Fitting a nanobody to a Flavobacteriaceae carboxypeptidase-like regulatory domain

This site on a carboxypeptidase-like regulatory domain-containing protein from Flavobacteriaceae mixes exposed leucines and aromatic rings with acids and lysines. A binder has to cover the greasy parts without stranding a charge away from water or a partner. All structures and binding outcomes here come from computation, not from measurement.

Target sequence: MRLIQISLCCFFLFLASCQDTNLVSGKIYDNQNQPLDSVKVLVNGTDIYTYSDEKGDFKINTNGLGDELLFDKSGYELKFEELNDNLSDLKILLKQKQ

Starting nanobody: QVQLQESGGGLVQPGGSLRLSCAASGSDIGIDFAGWYRQAPGKQREPVAISTSDDNTYYAEPVKGRFTISRDNAQNKVYLQMNSLKPEDTAVYYCWLFLRDDGSSSWGQGTQVTVSS

Predicted structure:
């Protein structure tokens, strides 16, 4: 009885400890305010990356390894975004190359 | 794991030029992003120039018009041409590569650039 409760409590505490405060989220748009999918989002200087989905949404955990994001999609200008205290609901505008 | 070696650093007078070189070990590597970063004493490492396989470039404002990043994919080399050097360009310069196929990245060990009269 007690051993099962202790194990379950420790399991929840470890899961809560694994929740990361470096999670960044946002949405990516083009010049016409349309969502952009398949944008590579890279934590600058690392190998931590993801892609935006069909709604233009992205979510990336920096793991404390960087404070800048690169946004790259073929046909679009490279976007460099410096992270600050606001890590959720970022709005990223990518400009098409001429 | 790809290993990177920078070269071409040194002591130069203000207004001078240096060309940094970054050689990547290994065969058939696909470089997606290539970059040069620098770290001055007591400061954080900062991006200087970044190139993508898509010919996009980024240059930090203090170096725009003076520095040029280029790459030779056949030789797995990345270059930084630094012109009109200033004392504030004094730093250790690091090469960084992000590889397309496996999504890995690597840092070089750095090369010292010193701009002093």
């Amino acid at each position: 009885m007690r051993l099962i409760q202790i194990s379950l409590c420790c399991f929840f505490l470890f899961l809560a400890s694994c929740q990361d405060t470096n999670l960044v989220s946002g949405k990516i748009y083009d010049n016409q305010n349309q969502p952009l999918d398949s944008v590579k989002v890279l934590v600058n200087g690392t190998d931590i990356y993801t892609y935006s989905d069909e709604k233009g949404d992205f979510k990336i955990n920096t793991n404390g390894l960087g404070d800048e994001l690169l946004f790259d999609k073929s046909g679009y200008e490279l976007k460099f975004e410096e992270l600050n205290d606001n890590l959720s609901d970022l709005k990223i505008l990518l400009k098409q190359k001429q | 794991q790809v290993q990177l070696q920078e070269s071409g650093g040194g002591l130069v007078q203000p207004g001078g030029s240096l060309r940094l070189s970054c050689a990547a070990s290994g065969s058939d590597i696909g470089i997606d992003f290539a970059g040069w970063y620098r770290q001055a004493p007591g400061k954080q490492r900062e991006p200087v120039a970044i190139s993508t396989s898509d010919d996009n470039t980024y240059y930090a404002e203090p170096v725009k018009g003076r520095f040029t990043i280029s790459r030779d994919n056949a030789q797995n080399k990345v270059y930084l041409q630094m012109n009109s050097l200033k004392p504030e360009d004094t730093a250790v310069y690091y090469c960084w590569l992000f590889l397309r196929d496996d999504g890995s990245s690597s840092w070089g060990q750095g090369t010292q650039v010193t701009v002093s009269s």

Numbering is sequential along each chain, with no antibody scheme applied. Substitutions are always in the nanobody, and each design is compared with the baseline, the best so far.

F98Y+G103S is expected to reduce affinity. In CDR3, F98 lies against target L42, D47 and Y49, while G103 only grazes the latter two. The variant has no reliable pose. An added hydroxyl may sit poorly in this contact, but losing glycine's flexibility could also matter.

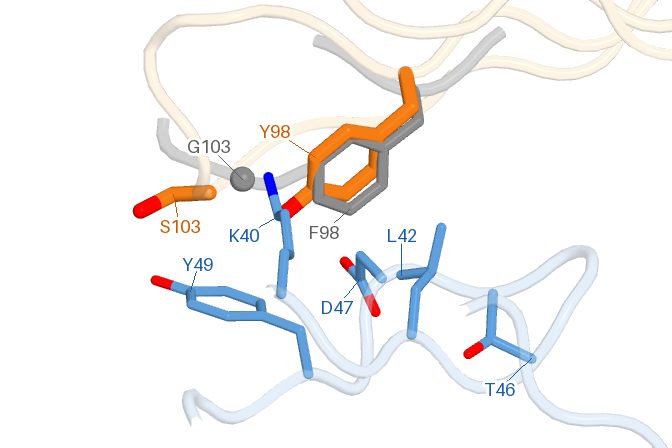
F98Y+G103S near target L42, D47 and Y49, with old side chains gray, new ones orange and target residues blue. Throughout, dashed lines are the polar contacts of just the one model drawn; the description keeps to bonds found in a majority of the models.

With I50K, predicted affinity falls. I50 in CDR2 rests on target F80, and the lysine variant cannot be placed confidently. The likely cost is putting a charge where a branched hydrocarbon covers an aromatic ring.

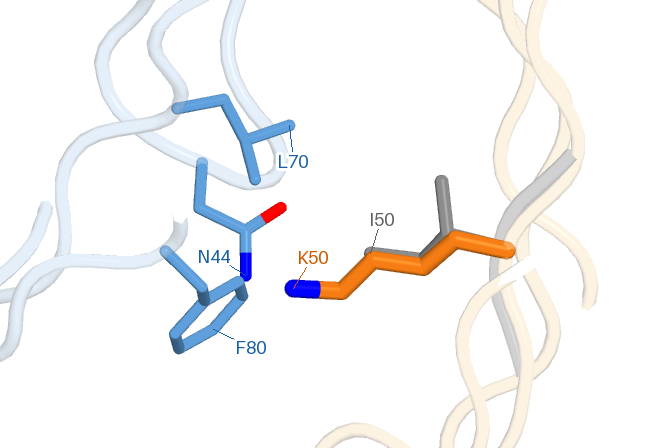
I50K laid onto the baseline pose, near target N44, L70 and F80.

F98Y+S105T is also expected to reduce affinity. S105 in CDR3 merely brushes target G45, T46 and D47, and no dependable pose emerges. Tyrosine at 98 is the shared suspect, although neither design tests it alone.

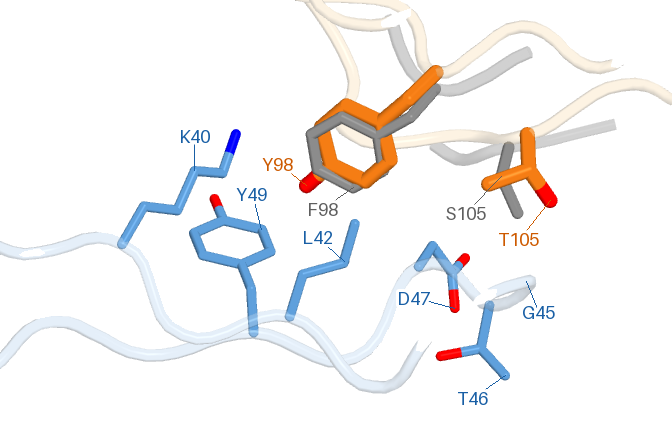
F98Y+S105T beside target L42, G45, T46, D47 and Y49.

For F33N+S104H, the prediction is reduced affinity. F33 in CDR1 spans target K40, L42, L70 and D72, whereas S104 in CDR3 hardly reaches target D47. The new pose is uncertain, but a small amide would plausibly cover those leucines poorly.

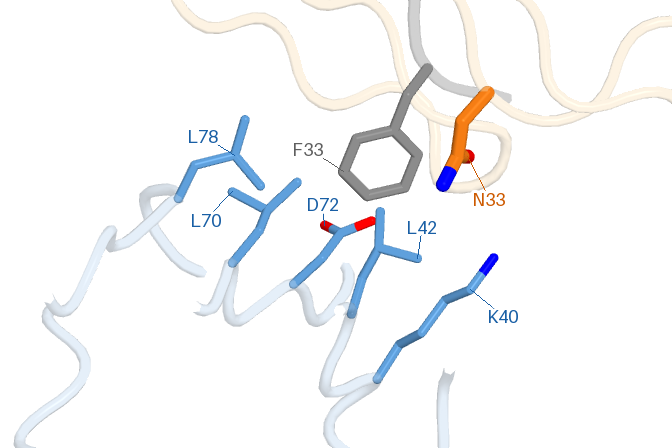
F33N facing target K40, L42, L70 and D72.

F33E+Y58L lowers expected affinity, and its binding geometry is unresolved. Glutamate at 33 could in principle pair with target K40, but it would also face leucines and the acidic D72. Y58 in CDR2 only skims target L78, so I suspect position 33 more.

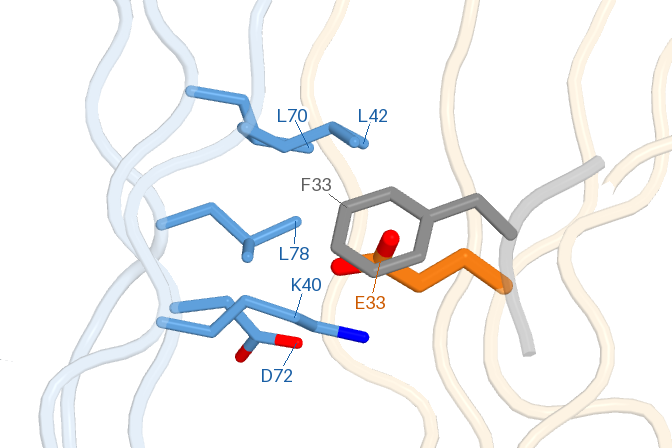
F33E among target K40, L42, L70 and D72.

F98A+S105K is expected to reduce affinity. Alanine removes the ring that covers target L42 and Y49, and any attraction between K105 and target D47 apparently fails to compensate. Without a trustworthy pose, that remains an inference.

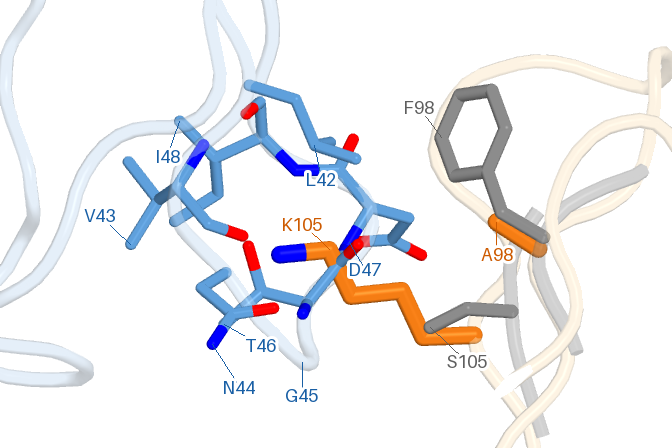
F98A+S105K laid onto the baseline pose, near target L42, G45, T46 and D47.

I50H+S105D likewise reduces predicted affinity, with no convincing pose. Histidine offers target F80 a more polar partner than isoleucine, and D105 could bring like charge toward target D47. Either might be responsible, and the starting nanobody remains the baseline.

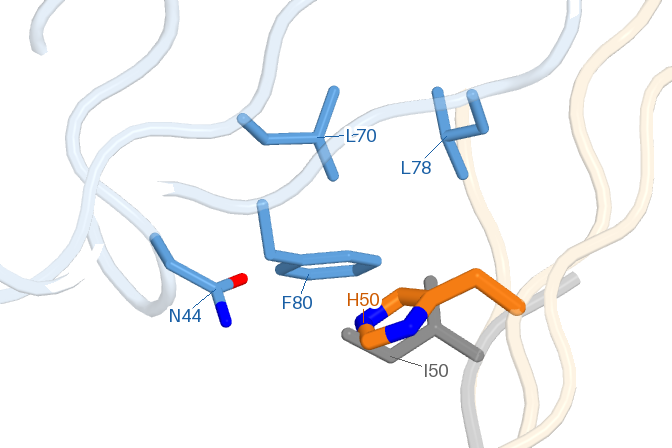
I50H near target N44, L70, L78 and F80.

N56D is expected to leave affinity about the same. N56 in CDR2 hydrogen-bonds to target K97 and the Y76 backbone. Aspartate bonds to the target's L78 backbone instead, still lies against L78 and K97, and adds contact with E77. This looks like an even trade, and it is not kept.

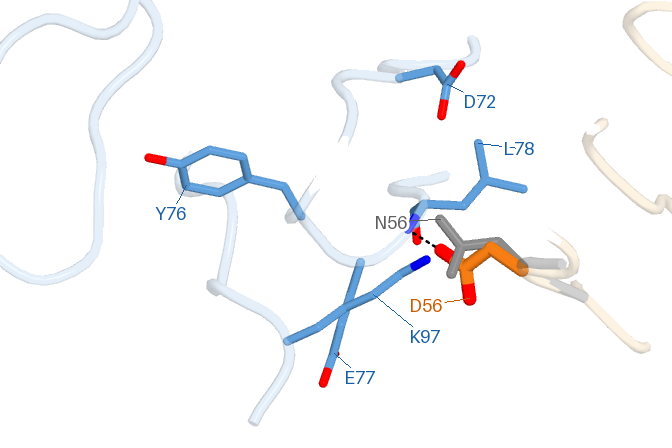
N56D alongside target Y76, E77, L78 and K97.

T52N+S104K is expected to enhance affinity. In CDR2, T52 leans on target L78, whereas N52 contacts target D72 and hydrogen-bonds to it, a natural role for an amide beside a carboxylate. K104, like the serine, only grazes target D47. The new bond is the visible explanation, though the lysine's charge could help too. Both substitutions enter the baseline.

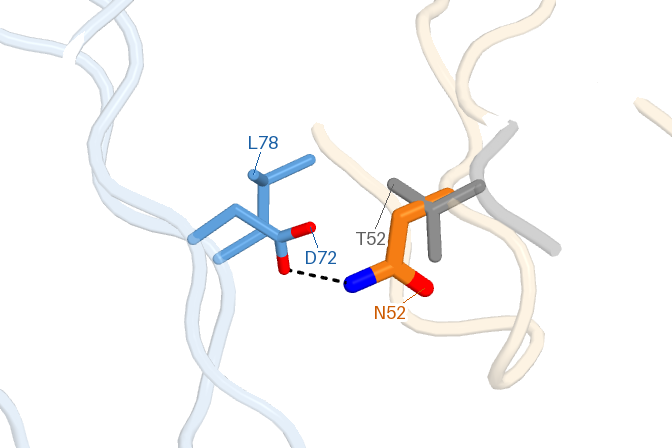
T52N next to target D72 and L78.

With D54E+N56D, expected affinity is enhanced. D54 in CDR2 makes a backbone hydrogen bond with target K97. The longer E54 forms a salt bridge with that lysine and hydrogen-bonds to target S74 and the G75 backbone. D56 trades the asparagine's hydrogen bonds for its own K97 salt bridge, and both it and N52 now touch target L78. Since N56D alone is neutral on the earlier baseline, glutamate's reach probably matters, perhaps together with D56. Both are carried forward.

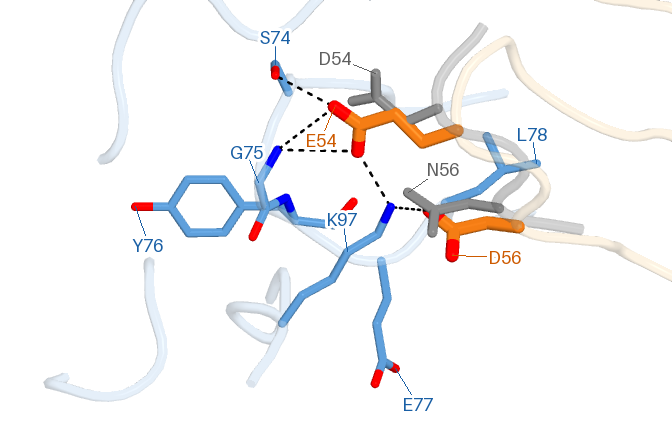
D54E+N56D by target S74, G75, L78 and K97.

F33S+I50G is expected to reduce affinity sharply. In this baseline, F33 covers target K40, L42, L70 and D72, and I50 covers target L70 and F80. No credible pose survives, presumably because serine and glycine strip away much of the nonpolar contact at once.

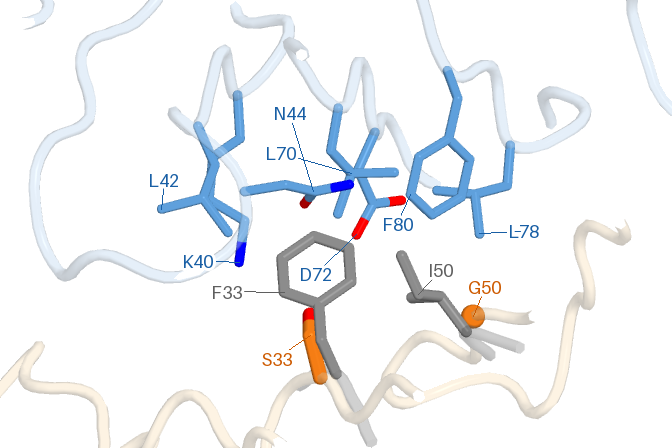
F33S+I50G opposite target K40, L42, L70, D72 and F80.

Y58V makes little difference to predicted affinity. Y58 now rests on target F80; valine keeps that contact and adds target L78, which D56 stops touching. The aromatic ring seems dispensable, but the baseline keeps tyrosine.

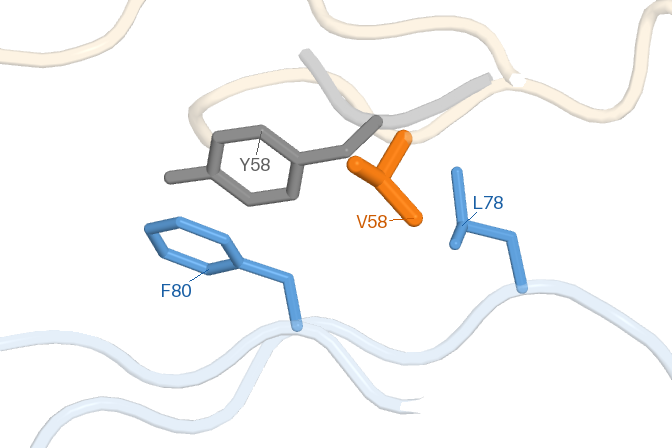
Y58V beside target L78 and F80.

F33L+F98L leaves expected affinity roughly unchanged. L33 retains only target L70, while L98 keeps target L42 and Y49 and adds K40 and D47. Elsewhere, gains such as Y58 on target L78 accompany losses such as the hydrogen bond from E54 to target S74. The pair is not adopted, but it suggests that hydrophobic bulk matters more than aromaticity at these positions.

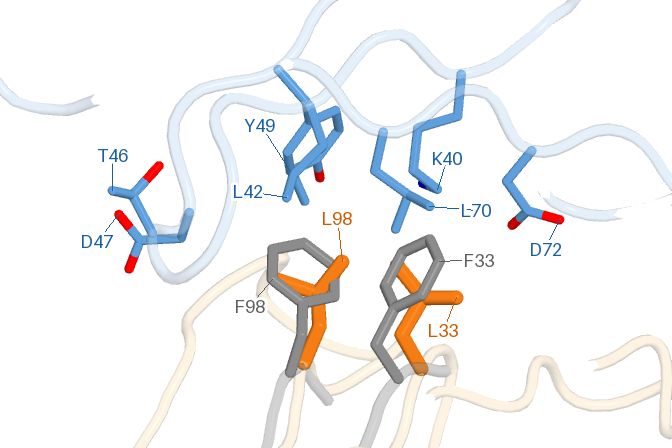
F33L+F98L against target K40, L42, D47, Y49 and L70.

D32E is expected to enhance affinity and joins the baseline. Either acid at this CDR1 position forms a salt bridge with target K40. Glutamate also comes close to the like-charged target D72, and N52 loses its contact with target L78, so the contacts do not explain the gain. The extra methylene might allow a more relaxed salt bridge.

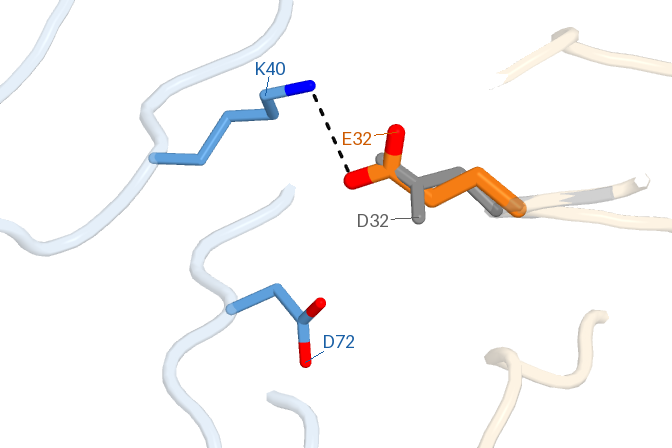
D32E near target K40 and D72.

For D55S+Y58V, predicted affinity holds about level. Position 55 in CDR2 has no persistent target contact with either residue, and V58 again touches target L78 and F80. D56 gains packing against target K97, but I50 leaves target F80 and E54 loses its bond to the target's G75 backbone. Neither substitution is kept.

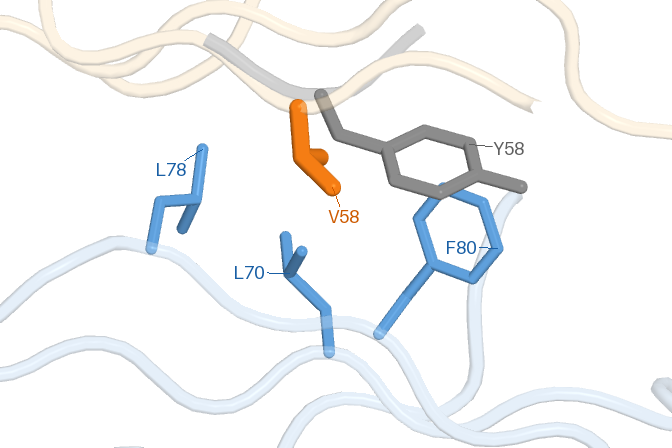
Y58V near target L70, L78 and F80.

D101N+D102T is expected to have little effect on affinity. These CDR3 positions make no lasting contact with the target before or after, which probably explains why removing their charges matters so little. The baseline stands.

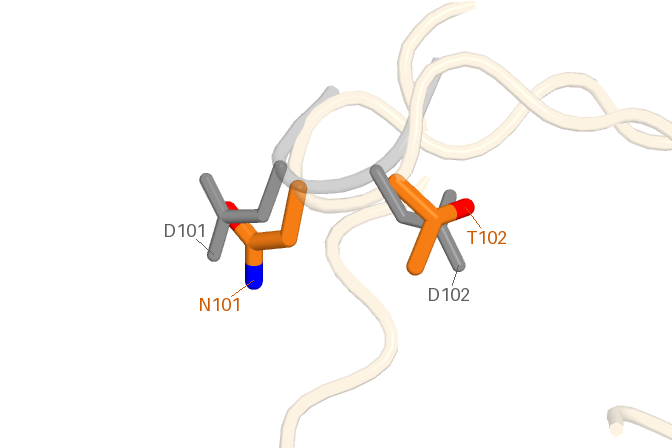
D101N+D102T, with no target residue close enough to be drawn.

The best design overall carries D32E+T52N+D54E+N56D+S104K. Its modelled interface is confident, and its predicted affinity is far higher than that of the starting nanobody.

Final sequence: QVQLQESGGGLVQPGGSLRLSCAASGSDIGIEFAGWYRQAPGKQREPVAISNSEDDTYYAEPVKGRFTISRDNAQNKVYLQMNSLKPEDTAVYYCWLFLRDDGKSSWGQGTQVTVSS

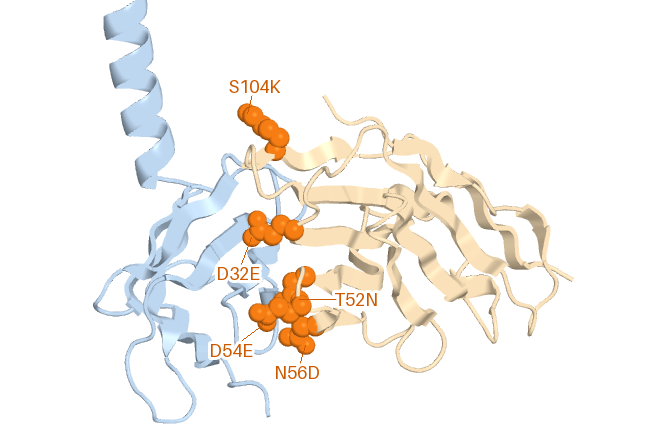
The final complex, with the target pale blue, the nanobody pale orange and side chains that differ from the start as orange spheres.

The predictions favor a hydrophobic center: F33 and F98 over target L42, L70 and Y49, and I50 and Y58 against target F80. Leucines at 33 and 98 together, or valine at 58, are tolerated without gain. Several unchanged nanobody residues complete the interface, though none is tested: W96 on target L42 and G45, P47 on target E68 and F80, and Y37 and W107 hydrogen-bonding to target N44 and the G45 backbone, respectively.

Around that center, the predictions favor matched polar partners: glutamate at 32 for target K40, asparagine at 52 for target D72, and glutamate at 54 for target K97, S74 and G75. D56 and K104 arrive in improved pairs but hold no steady contact in the final model, so their own value is uncertain. What to avoid, on this computed evidence, is a charged, polar or very small side chain at 33 or 50, and alanine or tyrosine at 98, bearing in mind that only I50K is tested alone among these.